# Side-chain replacements in a minibinder for a bacterial transcriptional regulator

The target was a bacterial transcriptional regulator, or possibly one domain of it.

Target sequence: MNSYHDDKEDLLRRLKKIEGQIKGIQKMIEKDTYCVDVLIQVAAVRSAINSVGKILLKSHTLGCVKDAINTEKQDDMIDELVDTFMKFMK

Starting binder sequence: MTAAELMKRQTGDQLLAAAALFVDMYMAHLEGEEAEDGEEVFEEGLARAVRRQRRLAPVSDEQVHTVVAAAYSGSHGIPEEEALGSDFPVLRR

Folding the sequences together gives this model.
Amino acid sequence: MNSYHDDKEDLLRRLKKIEGQIKGIQKMIEKDTYCVDVLIQVAAVRSAINSVGKILLKSHTLGCVKDAINTEKQDDMIDELVDTFMKFMK
Amino acid sequence: MTAAELMKRQTGDQLLAAAALFVDMYMAHLEGEEAEDGEEVFEEGLARAVRRQRRLAPVSDEQVHTVVAAAYSGSHGIPEEEALGSDFPVLRR
């Protein structure tokens, strides 16, 4: 029960930090901060948002597997899972 | 046998274990895409995911090989049947 709740709180905390990082970038641009220094912060935000995406993908996928196990939808779920990951790995 | 065919033969906890392994291998692929030493990072991630899964649940060498082959097929853009014929020594060091 608590695992679903824990994922939500962690995701929101991570997104709040990203919000702060974006506001920091806005201030750097307002102050005409050197472009390379801004790009470094942009890269950090990109990495942080990618981490949120990975958490969501893993949580969603394992939840779908649990819901489909021992149902008539199991084979279709397996095909969708394998096909999705094979396409994204390319 | 492809990863989809193998997984369709699994039930209950075996299927969940196979799915978790596949997800972790996808995460290893993403880490490799972000790294300068991408192939080494990818292979190290695969090995770590396999060791983790073996501690959590019994998985056969066939299950591991099949899922690893699918990950290589996706990551390198080669047919899954071709990857199934490959040897992955990094997993047994």

All structures and changes in binding described here were computed predictions, and none was measured in the lab.

## The binder's second and fourth helices

Round 1 made the replacement M25L in the binder's second helix. The starting design could not be placed reliably on the target, so Met25 had no assignable contacts. Recognition of the target was predicted to continue essentially unaltered. The leucine variant could not be placed either, leaving nothing to interpret, and Met25 stayed.

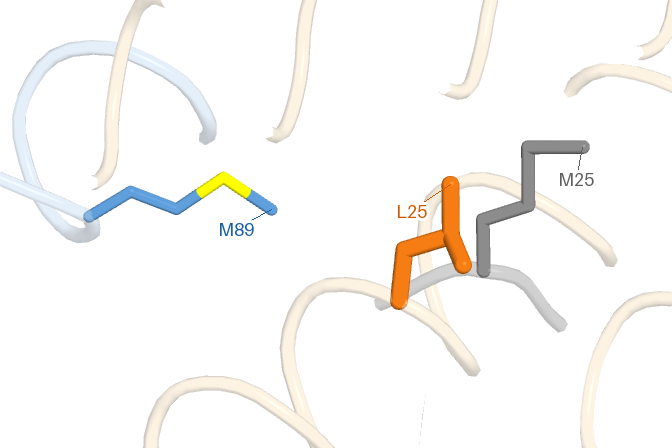
M25L beside target Met89, with the old side chain in gray, the new one in orange and the target's residue in blue. Here and below, any dashes link polar atoms that lie close in one sampled model; only those that persist from model to model count as bonds in the text.

Round 2 tried S75R in the fourth helix, where binder Ser75 likewise had no defined partner. Engineered into the starting design, it tightened predicted binding and was carried forward. The binder now settled into a definite position, with its Arg75 grazing target Met89. So light a contact did not by itself explain the gain.

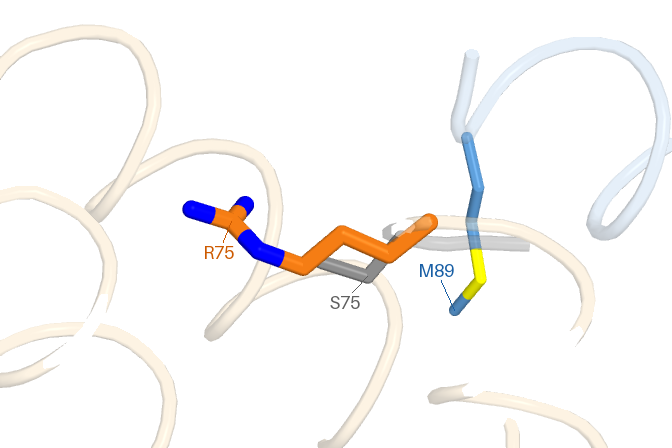
S75R, shown with target Met89.

Round 3 tested L30G in the second helix, where binder Leu30 had brushed target Lys54. The replacement compromised predicted affinity, and Leu30 was retained. The variant no longer had a dependable position on the target. Glycine lacks a side chain and favors flexibility, so a less stable helix may have mattered as much as the missing contact.

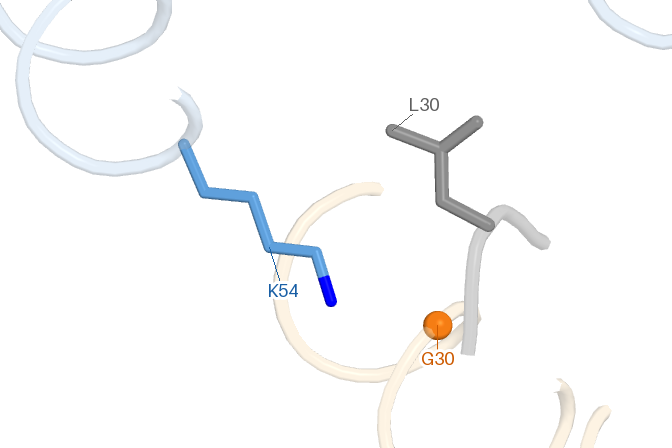
L30G with target Lys54, the variant overlaid on the earlier design's pose.

## The first helix and the length of the second

Round 4 combined A3I and A20Q. Binder Ala3, in the first helix, had made no consistent contact, while Ala20, in the second, had rested against target Leu62. The pair enhanced predicted affinity, and both were kept. Ile3 lay against target Val82, and Gln20 only skimmed Leu62. Binder Met25, Tyr26 and Phe42 picked up target Phe85, Lys54 and Met89, respectively, while binder Leu15, Phe22 and Val23 let go of target Ile69, Val82 and Phe85. The new hydrophobic contact at position 3 plausibly helped, but neither replacement was tested alone.

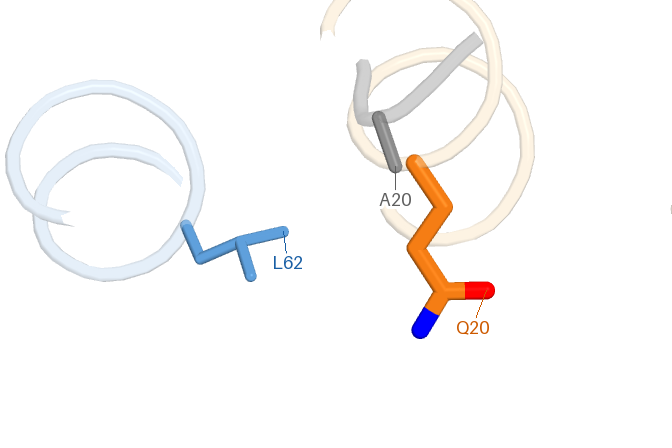
A20Q next to target Leu62.

Round 5 paired F22L with E34D in the second helix. Binder Phe22 had packed against target Leu81 and Phe85, and binder Glu34 had lightly touched target Ser47 and Asn50. With both made, predicted recognition deteriorated, so neither was adopted. Leu22 held Phe85 but lost Leu81, and Asp34 just reached target Lys54. Among other shifts, binder Tyr26 took over from Met25 against Phe85. Both new side chains were shorter, and lost reach at either could have been responsible.

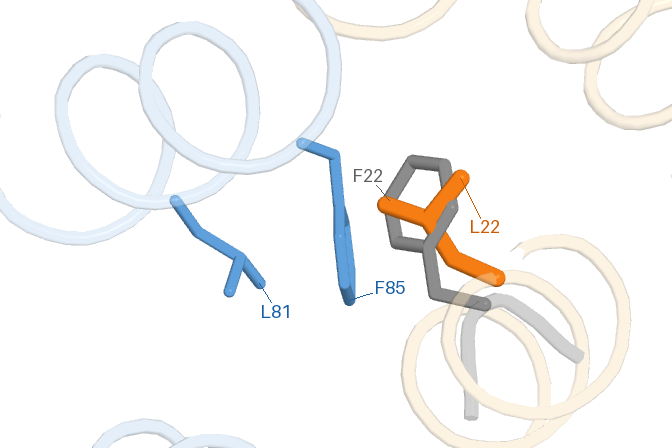
F22L with target Leu81 and Phe85.

## The fourth helix and the loop after the first

Round 6 introduced G74V in the fourth helix, where binder Gly74 had made glancing contact with target Met86, Met89 and Lys90. In the best design so far, it loosened predicted binding and was dropped. Val74 packed against both methionines, but binder Phe42 lost target Met89 and binder Ala71 lost target Phe85, with binder Tyr26 picking up both. The added bulk probably disturbed a close approach that glycine had allowed.

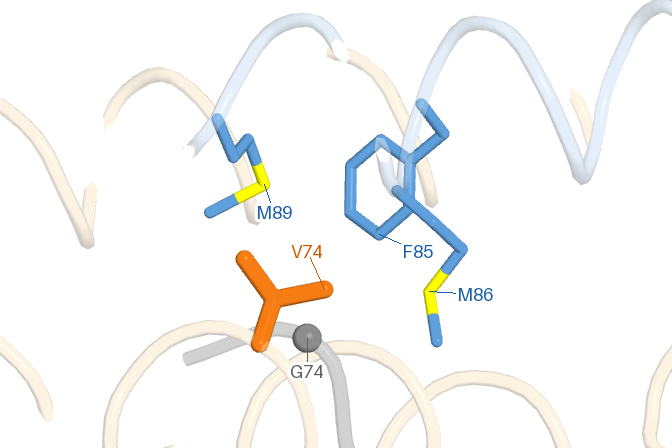
G74V among target Phe85, Met86 and Met89.

Round 7 placed Q10W in the loop after the first helix, where binder Gln10 had grazed target Gln74. Predicted affinity improved, and Trp10 joined the best design so far. The tryptophan also only grazed Gln74. Binder Phe22 regained target Val82, while binder Met7 and Tyr26 lost target Ile78 and Lys54, respectively. These contacts offered no clear explanation, though the large ring may have influenced the loop's shape.

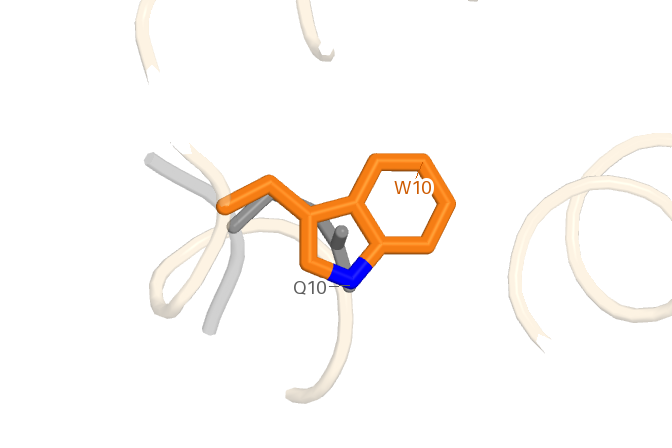
Q10W, with no target residue near enough to draw.

Round 8 examined A70I in the fourth helix, where binder Ala70 had sat against target Phe85. The replacement was about neutral for predicted affinity, so alanine remained. Ile70 reached target Met86 as well as Phe85, but binder Ala71 lost Phe85 and binder Phe22 lost target Val82. The extra packing may simply have been offset by those losses.

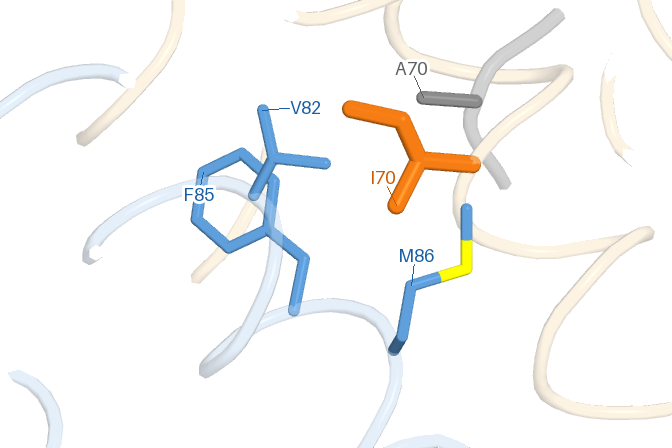
A70I with target Val82, Phe85 and Met86.

## Around target Ile78 and Val82

Round 9 made I3R in the first helix, where binder Ile3 had lain against target Val82. Predicted recognition deteriorated sharply, and Ile3 was kept. The arginine variant could not be positioned with any certainty. A long, charged side chain was probably a poor match for the nonpolar valine surface that isoleucine had covered.

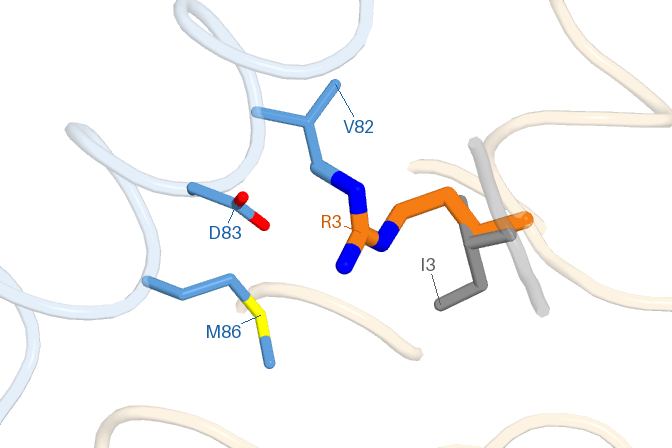
I3R near target Val82, Asp83 and Met86.

Round 10 tried L15F early in the second helix, where binder Leu15 had contacted target Gln74 and Ile78. Built into the best design so far, it weakened modelled binding and was set aside. Phe15 spread across target Val65, Ile69, Met77, Ile78 and Leu81, while binder Leu16 lost Ile69 and binder Phe22 lost target Val82. The ring may have wedged in at its neighbors' expense, so that wider contact at one position gave a poorer fit overall.

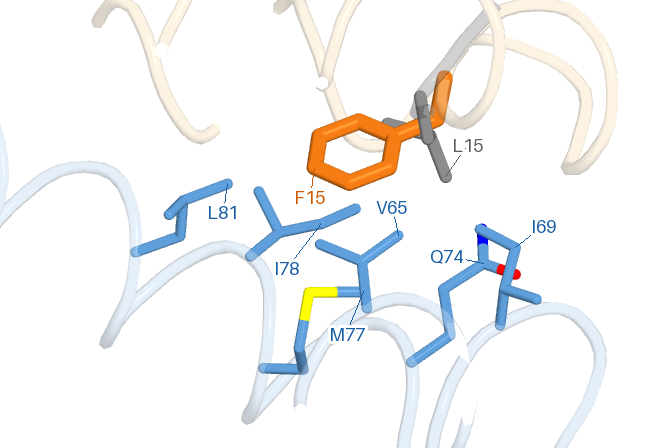
L15F amid target Val65, Ile69, Gln74, Met77, Ile78 and Leu81.

## Target Met89 and the acidic patch at Asp75 and Asp79

Round 11 combined V23S and H29W in the second helix. Binder Val23 had packed against target Lys58 and Thr61, and binder His29 had leaned on target Met89 and hydrogen-bonded to its backbone. Together they compromised predicted affinity, and both were discarded. Trp29 preserved the Met89 interactions and added target Lys90, whereas Ser23 lost Thr61. Binder Ala19, Phe22 and Leu30 also shed contacts, although Tyr26 and Ala71 gained some. Lost nonpolar packing at position 23 or excess bulk at 29 could have been the cause.

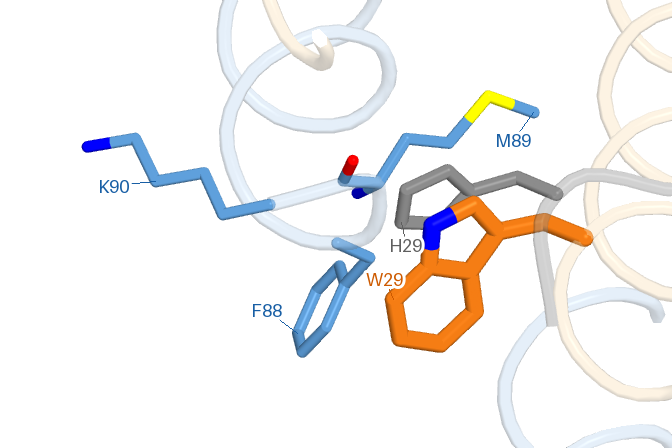
H29W beside target Phe88, Met89 and Lys90.

Round 12 tested K8T in the first helix. Binder Lys8 had run along target Asp75 and Ile78 and formed a salt bridge with target Asp79. The replacement left predicted affinity about the same and was not carried forward. Thr8 touched only Asp75. Amid other rearrangements, binder Ala4, Val23 and Glu34 gained target Asp79, Lys54 and Arg46, respectively. Either these compensated or the salt bridge contributed little, as is common when water competes for the charges.

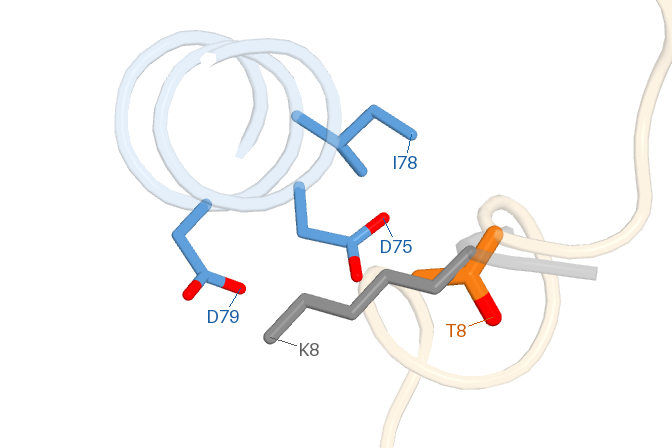
K8T with target Asp75, Ile78 and Asp79.

Round 13 introduced F42N in the third helix, where binder Phe42 had pressed against target Met89. Recognition was predicted to deteriorate, so phenylalanine stayed. Asn42 made no lasting contact with the target, although binder Met7 gained target Val82. Methionine packs well against aromatic rings, and a short polar amide probably could not supply an equivalent surface.

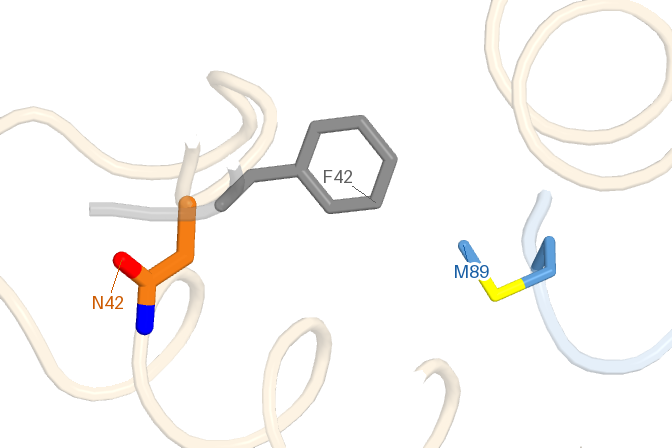
F42N, shown with target Met89.

Round 14 made A4L and K8R together in the first helix. Binder Ala4 had touched target Val82, and binder Lys8 had engaged target Asp75, Ile78 and Asp79. Added to the best design so far, the pair loosened predicted binding and was not kept. Leu4 met Ile78 and Asp79 instead of Val82, which binder Met7 picked up. Arg8 retained Asp75 and the Asp79 salt bridge but lost Ile78, and binder Leu30 lost target Lys54. The larger side chains may have shifted the helix, though their effects could not be separated.

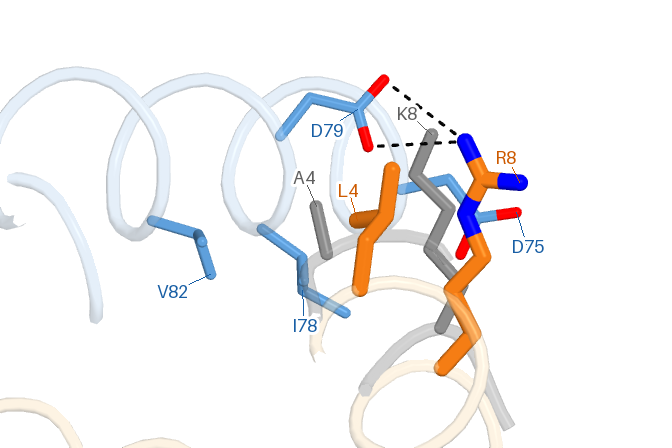
K8R and A4L with target Asp75, Ile78, Asp79 and Val82.

## The middle of the second helix, and the fifth helix

Round 15 examined Y26W in the second helix, where binder Tyr26 had nestled among target Leu57, Phe88 and Met89. Predicted affinity was roughly conserved, and tyrosine remained. Trp26 kept Leu57 and Phe88 and exchanged Met89 for target Phe85, while binder Phe22 lost target Val82. This hydrophobic patch seemed to accept either large aromatic side chain.

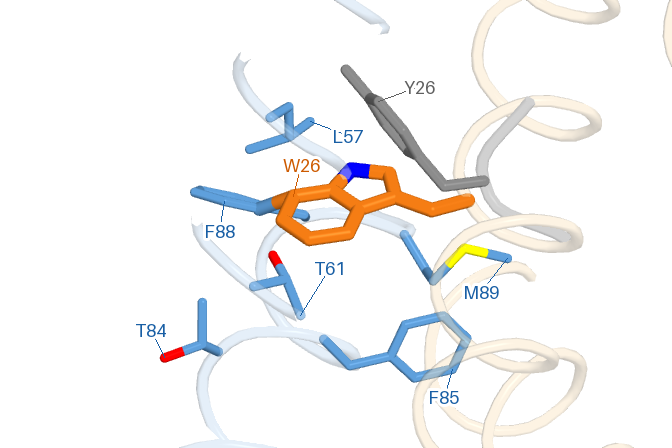
Y26W among target Leu57, Thr61, Thr84, Phe85, Phe88 and Met89.

Round 16 tried Q20R in the same helix, where binder Gln20 had skimmed target Lys58 and Leu62. The replacement was essentially neutral for computed affinity, so Gln20 stayed. Arg20 made only faint contact with Leu62. The position probably lay at the rim of the interface, where either long polar side chain could point toward water.

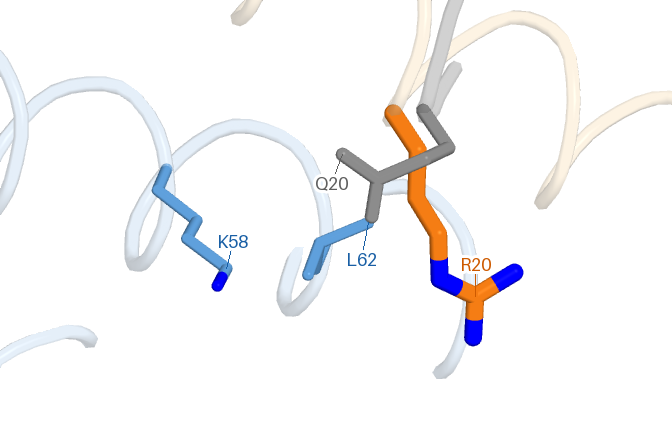
Q20R near target Lys58 and Leu62.

Round 17 paired W10Q in the loop with E80Y in the fifth helix. Binder Trp10 had brushed target Gln74, and binder Glu80 had rested on target Met86. With both made, predicted recognition deteriorated greatly, and neither was retained. The variant had no reliable placement from which to read contacts. Undoing the round 7 replacement likely accounted for some of the loss, and the bulky tyrosine may have added to it, but E80Y was never tested alone.

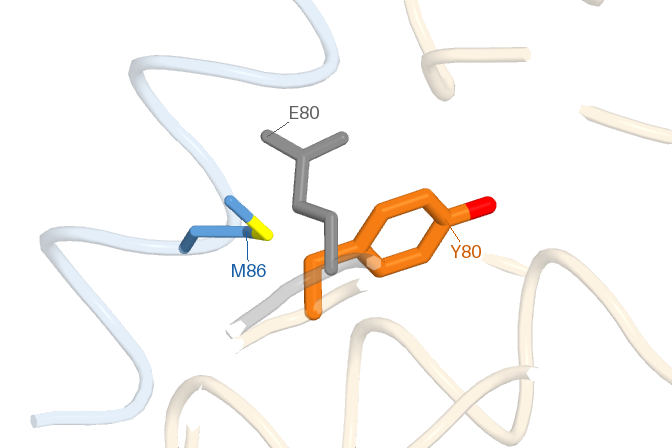
E80Y with target Met86, the variant overlaid on the earlier design's pose.

Round 18 introduced M27D in the second helix, where binder Met27 had lain against target Lys54. Engineered into the best design so far, it greatly tightened predicted binding and was carried forward. Asp27 still packed against Lys54. Binder Tyr26 regained that lysine and binder Val23 reached target Leu62, while binder Phe22 lost target Val82. A negative charge beside the positive lysine was the likely benefit, although the model showed no salt bridge from Asp27.

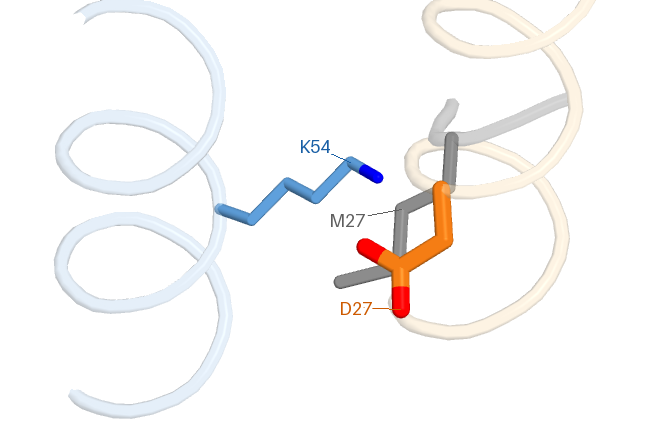
M27D next to target Lys54.

Round 19 tested F22N in the second helix, where binder Phe22 had spanned target Leu81 and Phe85. Predicted affinity was compromised, and Phe22 was kept. Asn22 retained only Phe85, just as leucine had in round 5. Since both a nonpolar and a polar replacement lost Leu81, the reach of the phenyl ring probably mattered along with its hydrophobicity.

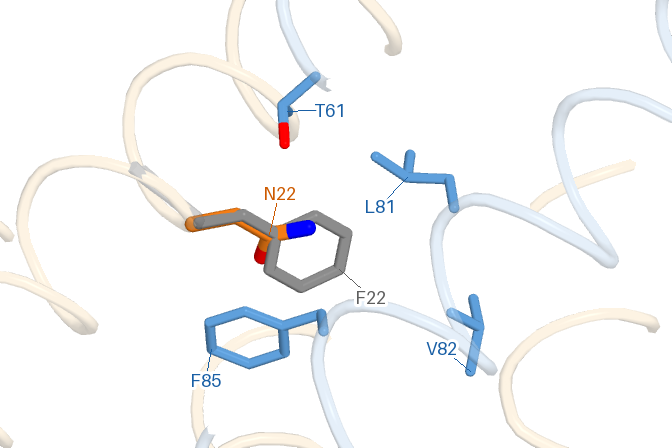
F22N with target Thr61, Leu81, Val82 and Phe85.

## The whole interface

The best design overall was the variant from round 18. It differed from the start by A3I, Q10W, A20Q, M27D and S75R, was predicted to bind far better, and had a confidently modelled interface.

Final binder sequence: MTIAELMKRWTGDQLLAAAQLFVDMYDAHLEGEEAEDGEEVFEEGLARAVRRQRRLAPVSDEQVHTVVAAAYSGRHGIPEEEALGSDFPVLRR

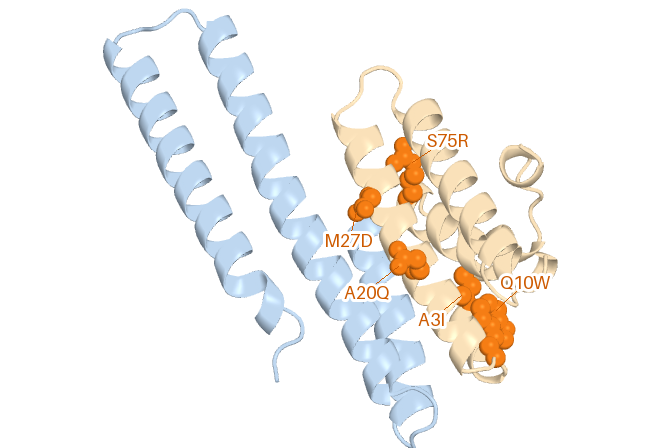
The final complex, with the target in pale blue, the binder in pale orange and the side chains that differ from the start as orange spheres.

The predictions favored a binder that laid its second helix along the target's hydrophobic surface. Binder Leu15, Leu16 and Ala19 covered the region of target Val65, Ile69 and Ile78, with leucine preferred to phenylalanine at position 15. Aromatic rings suited binder position 22 against target Leu81 and Phe85, position 26 against target Leu57 and Phe88, and position 42 against target Met89, whose backbone also hydrogen-bonded to binder His29. Nonpolar binder Ile3 and Ala4 covered target Val82.

Around target Lys54, the predictions favored negative charge: binder Asp27 lay against it and Glu31 formed a salt bridge with it, while Leu30 packed alongside. Binder Trp10 and Arg75 were also favored, for reasons their light contacts left unclear. There was some latitude at binder positions 8, 20 and 70, which tolerated threonine, arginine and isoleucine, respectively.

The predictions argued against arginine at binder position 3, glycine at 30, a short polar side chain at 22 or 42, and added bulk at 15 or 74, where larger residues made more contact themselves but cost other binder residues theirs.